User: The target is the bacterial 3-deoxy-D-manno-octulosonate 8-phosphate phosphatase KdsC.

Target sequence: MQDLQARARQIELVIFDVDGVLTDGSLFLGDDGQEYKAFNSKDGHGMKMLQQAGVKIAIITGRTSEVVRIRMQSLGIEHVFQGIENKLEAYEELKRRLRLDDAQIAYVGDDVVDLPVMTRVGLAICVADGHALVRRHAHWTTSHAGGRGAAREVCELLMDAQGKLAAALDAYLA

Starting minibinder: SKSFPEKMLEFFKEFESDEFWELFREFLEKKGGKVTREDADEFLEEQKKNFEKQREERERRRGRRRGRR

Structure prediction before any mutation:
């Protein structure tokens, strides 16, 4: 779709929700009060490739987990907002910090708490198993579910639209 | 007294493997949403042993000899 590609071409920052986007939404609570989360390795590889291609990544999540902090640190993601009740406030702070316009930002979400941001960004993306209302307001819905390759798919869309996917993949070919 | 995330950080200083995250997901799913700290610590210790064995096997296959003149 030419409209999707045109939007994706302008993106300099993608923001991911965690639960239901980078995970399948499962909540694992330990007897020590720790929130345990697991992530998809293909998503992680895509996110590293995307950053190497020059698109920044940020995280805005309503929950707080040290496992999330460790995952994002390992991926080199500096802009991590946890414990956020009002995602729009975090979004506006991130725009100010990075000096970006709405049109340069993509947001990947799965549930209605994501809508205040998704209705503002230049490219709103819903994961395959996201809420029906969120899909209705998205410019694109992934074919893979949250925590099962959706974020990888987003990363490759952005790299492809910007003419950078072939070069990123060639790093893995002899 | 170290938290599980602190132990994960120590693990990742020695072993960088995206394979860990897939194994961790399988571990969490097997526990069905109830994870004791003891289970989590045992999982991490098991991964240290497995990754150490893999590293030792790679070094054996390379056939390098110390002290060659």
């Amino acid at each position: 779709m030419q409209d999707l590609q045109a939007r994706a071409r302008q993106i300099e920052l993608v923001i991911f929700d965690v639960d239901g986007v980078l995970t399948d939404g499962s909540l694992f609570l330990g007897d020590d009060g720790q929130e345990y989360k697991a992530f998809n390795s293909k998503d992680g590889h895509g996110m590293k490739m995307l950053q190497q291609a020059g698109v920044k990544i940020a995280i805005i999540t309503g929950r707080t987990s040290e496992v999330v902090r460790i995952r994002m640190q390992s991926l080199g993601i500096e802009h991590v907002f946890q414990g956020i009740e009002n995602k729009l406030e975090a979004y506006e702070e991130l725009k100010r910090r990075l000096r970006l316009d709405d049109a340069q930002i993509a947001y990947v979400g799965d549930d209605v708490v994501d809508l205040p941001v998704m209705t503002r960004v230049g490219l709103a993306i819903c994961v395959a198993d996201g809420h029906a209302l969120v899909r209705r307001h998205a410019h694109w819905t992934t074919s893979h579910a949250g925590g099962r390759g959706a974020a990888r798919e987003v990363c490759e869309l952005l790299m492809d639209a910007q003419g950078k996917l072939a070069a990123a993949l060639d790093a893995y070919l002899a | 007294s170290k938290s599980f995330p602190e132990k994960m950080l120590e693990f990742f200083k020695e072993f960088e493997s995206d394979e860990f995250w897939e194994l961790f997901r399988e571990f969490l799913e097997k526990k069905g949403g109830k994870v004791t700290r003891e289970d989590a610590d045992e999982f991490l210790e098991e991964q240290k042993k497995n990754f150490e064995k893999q590293r030792e096997e790679r070094e054996r296959r390379r056939g390098r000899r110390r002290g060659r003149r």

Every structure and every gain, loss or tie here is computed rather than measured.

With the starting design as the reference, could the binder swaps P5Y and R37K cost it some grip?

Advisor: Yes, the predicted grip loosens. In helix 1, P5 rests against target Q34 and E66, whereas Y5 reaches target Y36, K37 and V67 and hydrogen-bonds to the K37 backbone. In helix 3, the binder's new lysine keeps the backbone bond to target D31 but loses the salt bridge to D32. Binder M8 and L28 also lose contacts. Either swap could be responsible, and neither is kept.

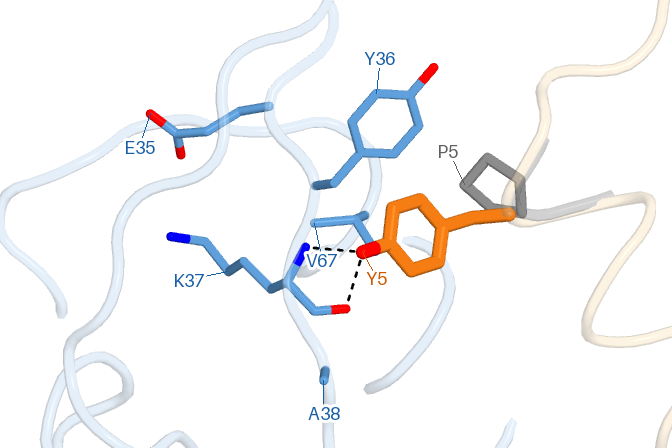
P5Y with the old binder overlaid on the new pose, the old side chain in gray, the new in orange, and target residues including Y36, K37 and V67 in blue. These views use one predicted model apiece and draw its polar contacts as dashes; the text follows the consensus of the predictions, so the two can differ.

User: Is L9T with L28N a favourable change for binding?

Advisor: No, it is predicted to be very unfavourable. In the reference, L9 in helix 1 touches target I70, and L28 in helix 2 nestles against target F28, Y36, K37 and A38. The mutant cannot be placed reliably, so its contacts are unknown. Polar side chains plausibly suit these greasy surfaces less well than leucine.

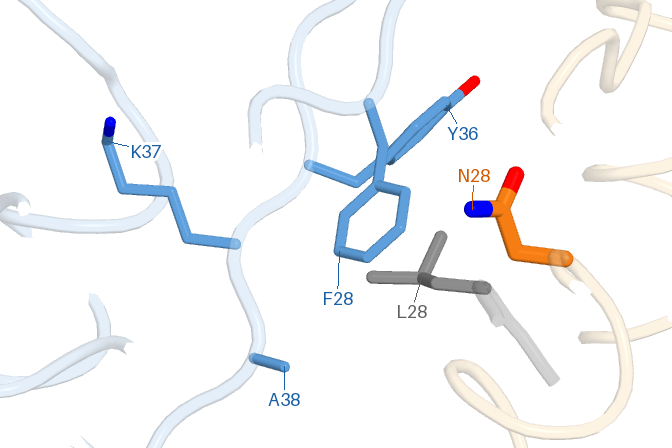
L28N beside target F28, Y36, K37 and A38.

User: What would you expect P5Q, F12W, D18L and F24M to do to binding strength?

Advisor: Probably weaken it, so the reference stands. Q5 adds a hydrogen bond to target Q34, and L18 in helix 2 meets target H45 and K48, where aspartate made little contact. However, W12 moves from target I70 to Q73 and S74, and M24 gives up the phenylalanine's packing against target Y36. Those hydrophobic losses may outweigh the gains.

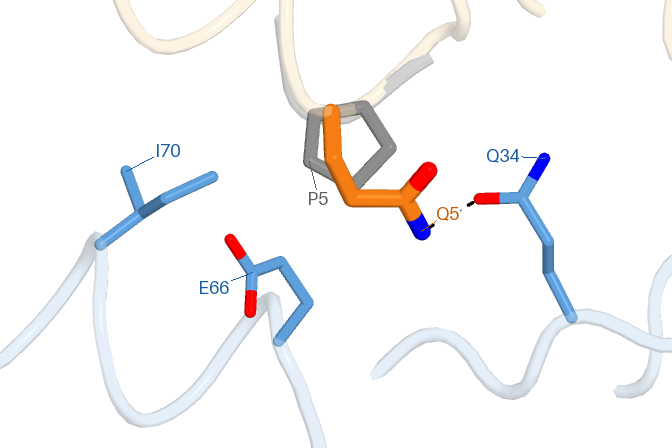
P5Q with target Q34, E66 and I70.

User: How do D18Q and E22D change affinity?

Advisor: They raise the predicted affinity, and this mutant becomes the reference. Both helix 2 positions previously only grazed the target. Now Q18 lies against target H45 and hydrogen-bonds to R71, while D22 bonds to the side chain and backbone of target S41. Binder R25 also gains a bond to the target F39 backbone, and the binder's loop residues G33 and V35 pair with the backbone of target L29. The longer glutamine and shorter aspartate seem to fit this polar patch, though their contributions cannot be separated.

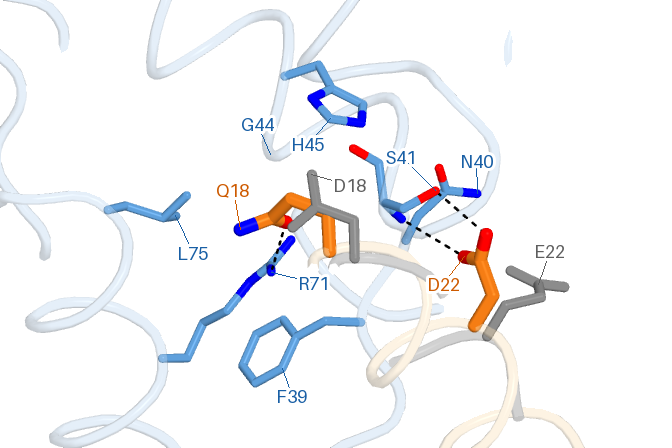
D18Q and E22D with target S41, H45 and R71.

User: Do E16P and A40L strengthen binding?

Advisor: Yes, modelled binding strengthens, and both swaps join the reference. In helix 3, A40 hardly reaches target Y36, while the larger L40 packs against the ring. Loop position 16 has no lasting target contact either way, though proline might stiffen the turn. The gain comes even though binder R37 loses its salt bridge to target D32.

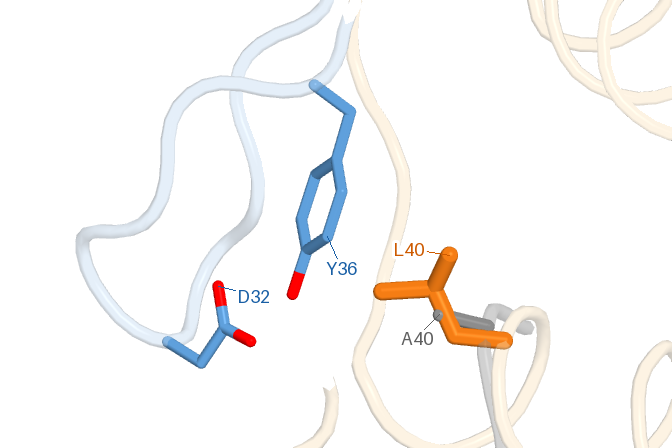
A40L near target D32 and Y36.

User: Tell me if F4L, L9M, Q18A and D22P compromise binding.

Advisor: Yes, predicted binding is severely compromised, and no dependable pose emerges. In the reference, F4 leans on target Y36 and L9 only skims I70 and Q73. Alanine and proline cannot make the side-chain hydrogen bonds that Q18 and D22 form with target R71 and S41, and proline may also distort helix 2.

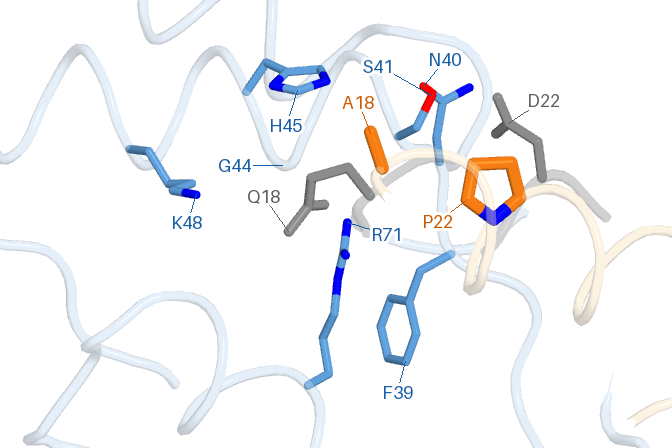
Q18A and D22P overlaid on the reference pose, near target S41, H45 and R71.

User: Could L9E and R62F loosen the binder's grip?

Advisor: No, the computed grip stays about as before, and the reference is unchanged. Where L9 made only glancing contact, E9 forms a salt bridge with target R69 and lies against I70. Binder position 62, in helix 3, has no steady contact with either side chain. An attractive new charge pair does not guarantee a gain.

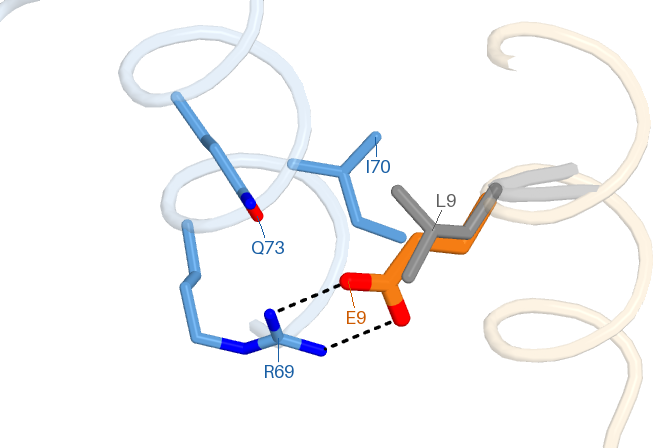
L9E with target R69, I70 and Q73.

User: Would F4M, L28S, R37Q and L40R together be favourable?

Advisor: No, they are strongly unfavourable in the prediction, which leaves the binder's placement uncertain. In the reference, F4, L28 and L40 all press on target Y36, and R37 makes a backbone bond to target D31. A small polar serine and a charged arginine probably break up the hydrophobic cover around that tyrosine, but no single swap can be blamed.

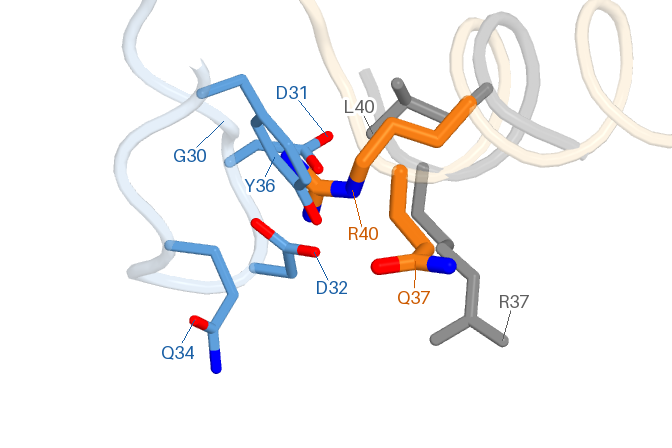
L40R and R37Q overlaid on the reference pose, near target D31, D32 and Y36.

User: What should L28N and E29S do to binding, if anything?

Advisor: They are expected to weaken it greatly, with no trustworthy pose. The swaps remove the leucine that sits against target F28, Y36 and A38, and the glutamate that pairs with target R148. Both mutants carrying L28N so far fare badly, which casts suspicion on it, although each has a second swap.

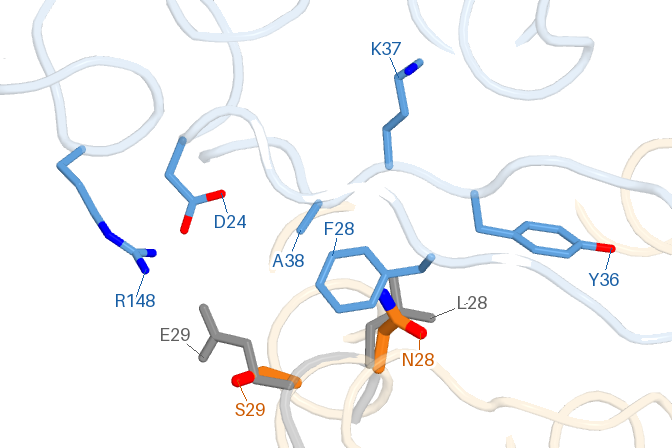
L28N and E29S overlaid on the reference pose, near target F28, Y36 and R148.

User: How does affinity respond to F24L and E29R?

Advisor: Predicted affinity falls. L24 loses the phenylalanine's contact with target Y36 and just brushes K37, so being hydrophobic may not be enough here. R29 relieves the like-charge approach to target D24, but forfeits the salt bridge with R148 and scarcely reaches F28. Either loss could matter.

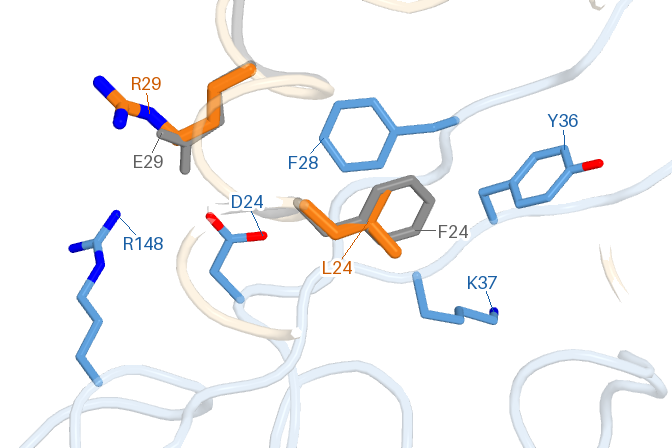
E29R and F24L with target D24, F28, Y36, K37 and R148.

User: Does the binder hold more strongly with L28D and K34D?

Advisor: No, computed binding gets much weaker, and the complex has no reliable arrangement. Binder K34, in the loop, only grazes target L29, whereas binder L28 is tucked against target F28, Y36 and A38. Putting a charge into that hydrophobic patch is the likelier cause.

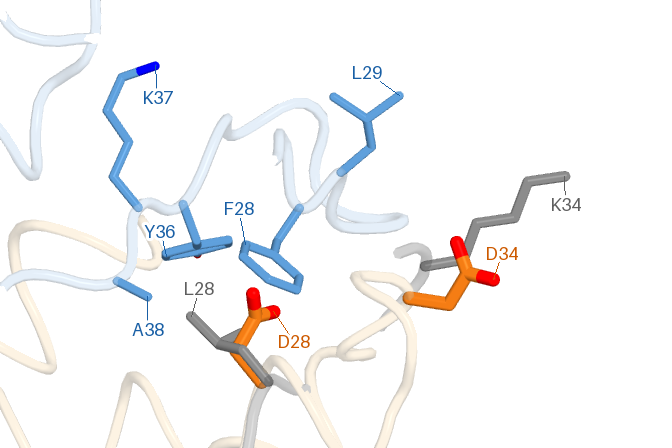
L28D and K34D overlaid on the reference pose, near target F28, L29, Y36 and A38.

User: Tell me whether binding suffers with F24E and E29D.

Advisor: Yes, it is predicted to suffer heavily. E24 trades aromatic packing against target Y36 for faint contact with K37, A38 and F39. D29 keeps its charge but no longer bridges to target R148, perhaps because it is too short. Methionine, leucine and glutamate at binder position 24 have now all lost the tyrosine contact.

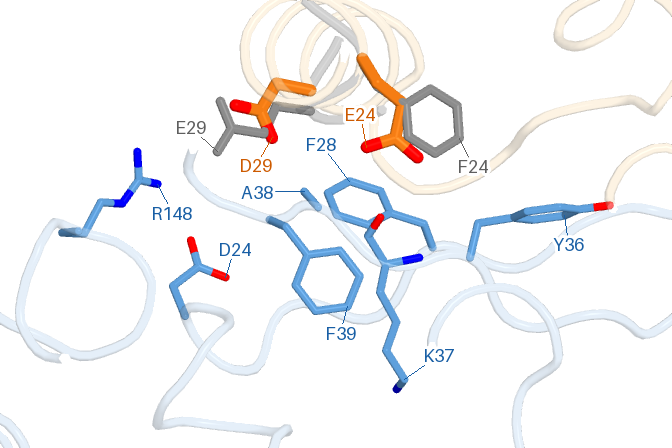
F24E and E29D with target Y36, K37, A38, F39 and R148.

User: Could R25K and V35A cost the binder some grip?

Advisor: Yes, the modelled grip loosens. K25 still touches target A38 and gains a salt bridge to D24, but lacks the arginine's hydrogen bond to the target F39 backbone. A35 keeps its backbone pairing with target D31 and loses that with L29. The lost hydrogen bonds may be worth more than the new charge pair.

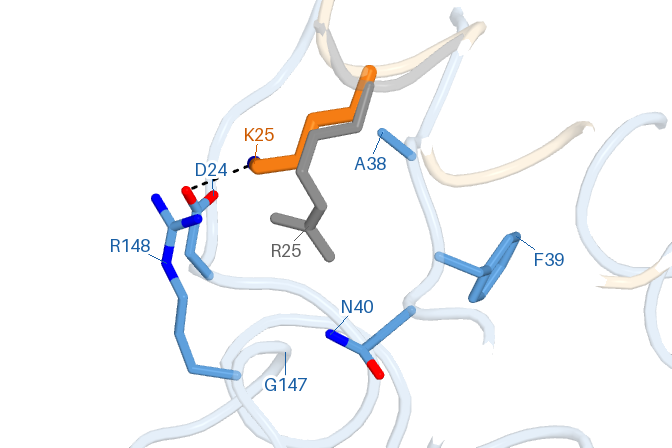
R25K with target D24, A38, F39 and R148.

User: Is the combination of Q18D, V35F, D39E and L44Q favourable?

Advisor: No, it is computed to be highly unfavourable, with no settled pose. Reference Q18 lies along target S41, G44 and H45 and bonds to R71, contacts that aspartate largely missed in the starting design. A bulky F35 might also disturb the loop's pairing with target L29 and D31. Binder D39 and L44 make no steady target contact, though losing the leucine could affect the fold.

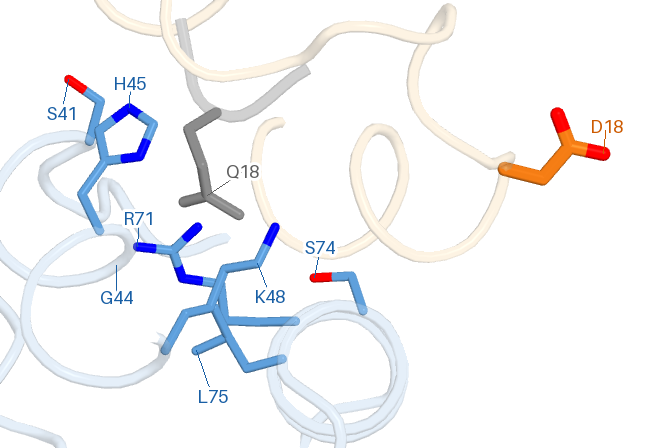
Q18D overlaid on the reference pose, near target S41, G44, H45 and R71.

User: What do you expect from M8L, L9E, F12L and D39E?

Advisor: Stronger binding is predicted, and all four swaps enter the reference. E9 again pairs with target R69 and packs against I70. L8, like the methionine, only skims target V67, L12 touches target I70 less than phenylalanine did, and binder position 39 still has no steady contact. Since L9E brought no clear gain alongside R62F, the contacts do not fully explain this improvement.

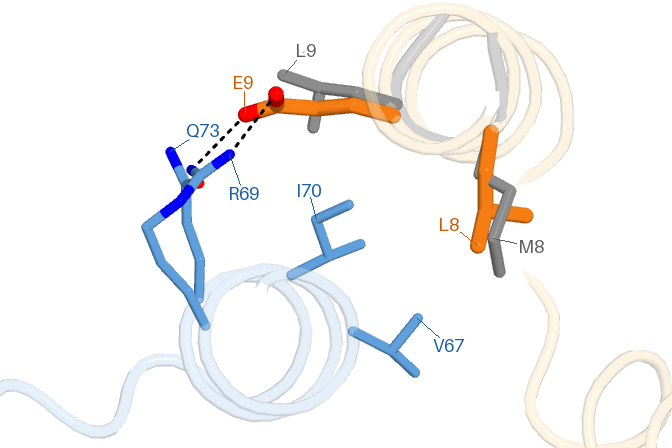
L9E and M8L with target V67, R69, I70 and Q73.

User: How do E19L and V35I change affinity?

Advisor: They leave predicted affinity about the same, so neither is kept. In helix 2, L19 drops the glutamate's hydrogen bond to target H45. I35 preserves both backbone pairings with target L29 and D31, and binder L28 gains contact with target K37. Both swaps may be tolerated, or small effects may cancel.

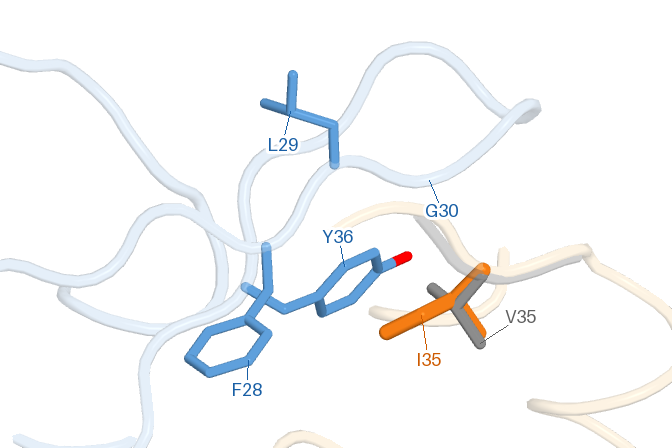
V35I with target F28, L29, G30 and Y36.

User: Do E9R and R25Y strengthen binding?

Advisor: No, modelled binding is far weaker, and the mutant has no credible placement. R9 would put a positive charge near target R69, where E9 formed a salt bridge. Y25 replaces the flexible arginine that rests on target A38 and bonds to the F39 backbone. Repulsion, a poorly fitting ring or both could explain the loss.

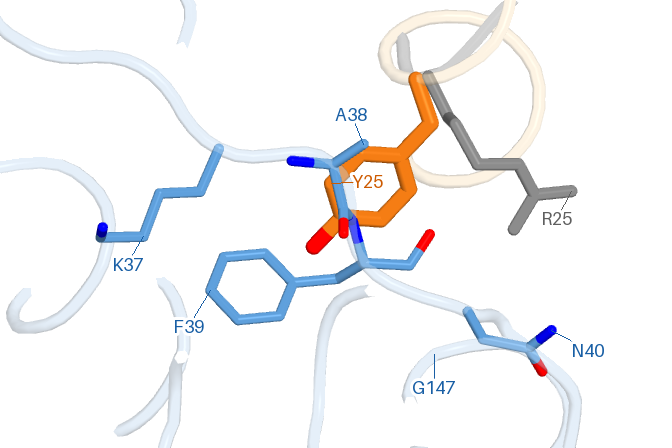
R25Y overlaid on the reference pose, near target A38, F39 and N40.

User: Which design is best overall, and what does this target want from a binder?

Advisor: The best carries M8L, L9E, F12L, E16P, D18Q, E22D, D39E and A40L. It is predicted to bind far better than the starting design, with a confidently modelled interface.

Final sequence: SKSFPEKLEEFLKEFPSQEFWDLFREFLEKKGGKVTREELDEFLEEQKKNFEKQREERERRRGRRRGRR

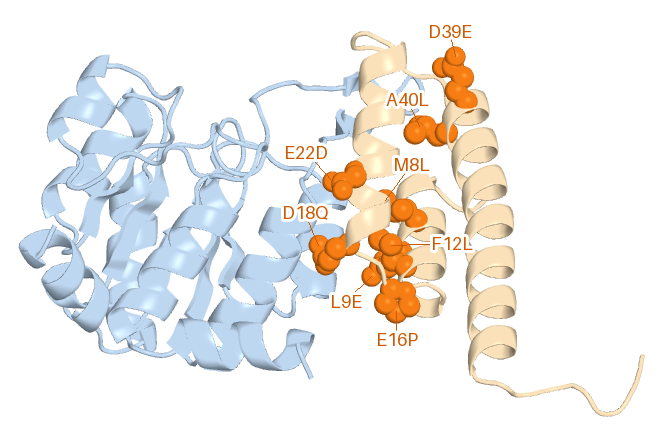
The final complex, with the target in pale blue, the binder in pale orange and side chains that differ from the start as orange spheres.

The predictions favor a hydrophobic cluster around target Y36, made of binder F4, F24, L28 and L40, with binder W21 against target F39, V67 and R71. At the polar patch they favor hydrogen-bonding side chains of suitable length: Q18 for target R71, D22 for target S41, and R25 for the target F39 backbone. The binder's G33, V35 and R37 hold target L29 and D31 through backbone bonds, and isoleucine also appears acceptable at position 35. Binder E9 complements target R69, though it is not shown to help alone.

They disfavor polar or charged replacements for binder L28, loss of the ring at F24, and removal of the hydrogen-bonding side chains at 18, 22 and 25. Proline within helix 2 and a positive charge facing target R69 also look risky. Because every mutant combines swaps, these preferences for individual positions remain inferences.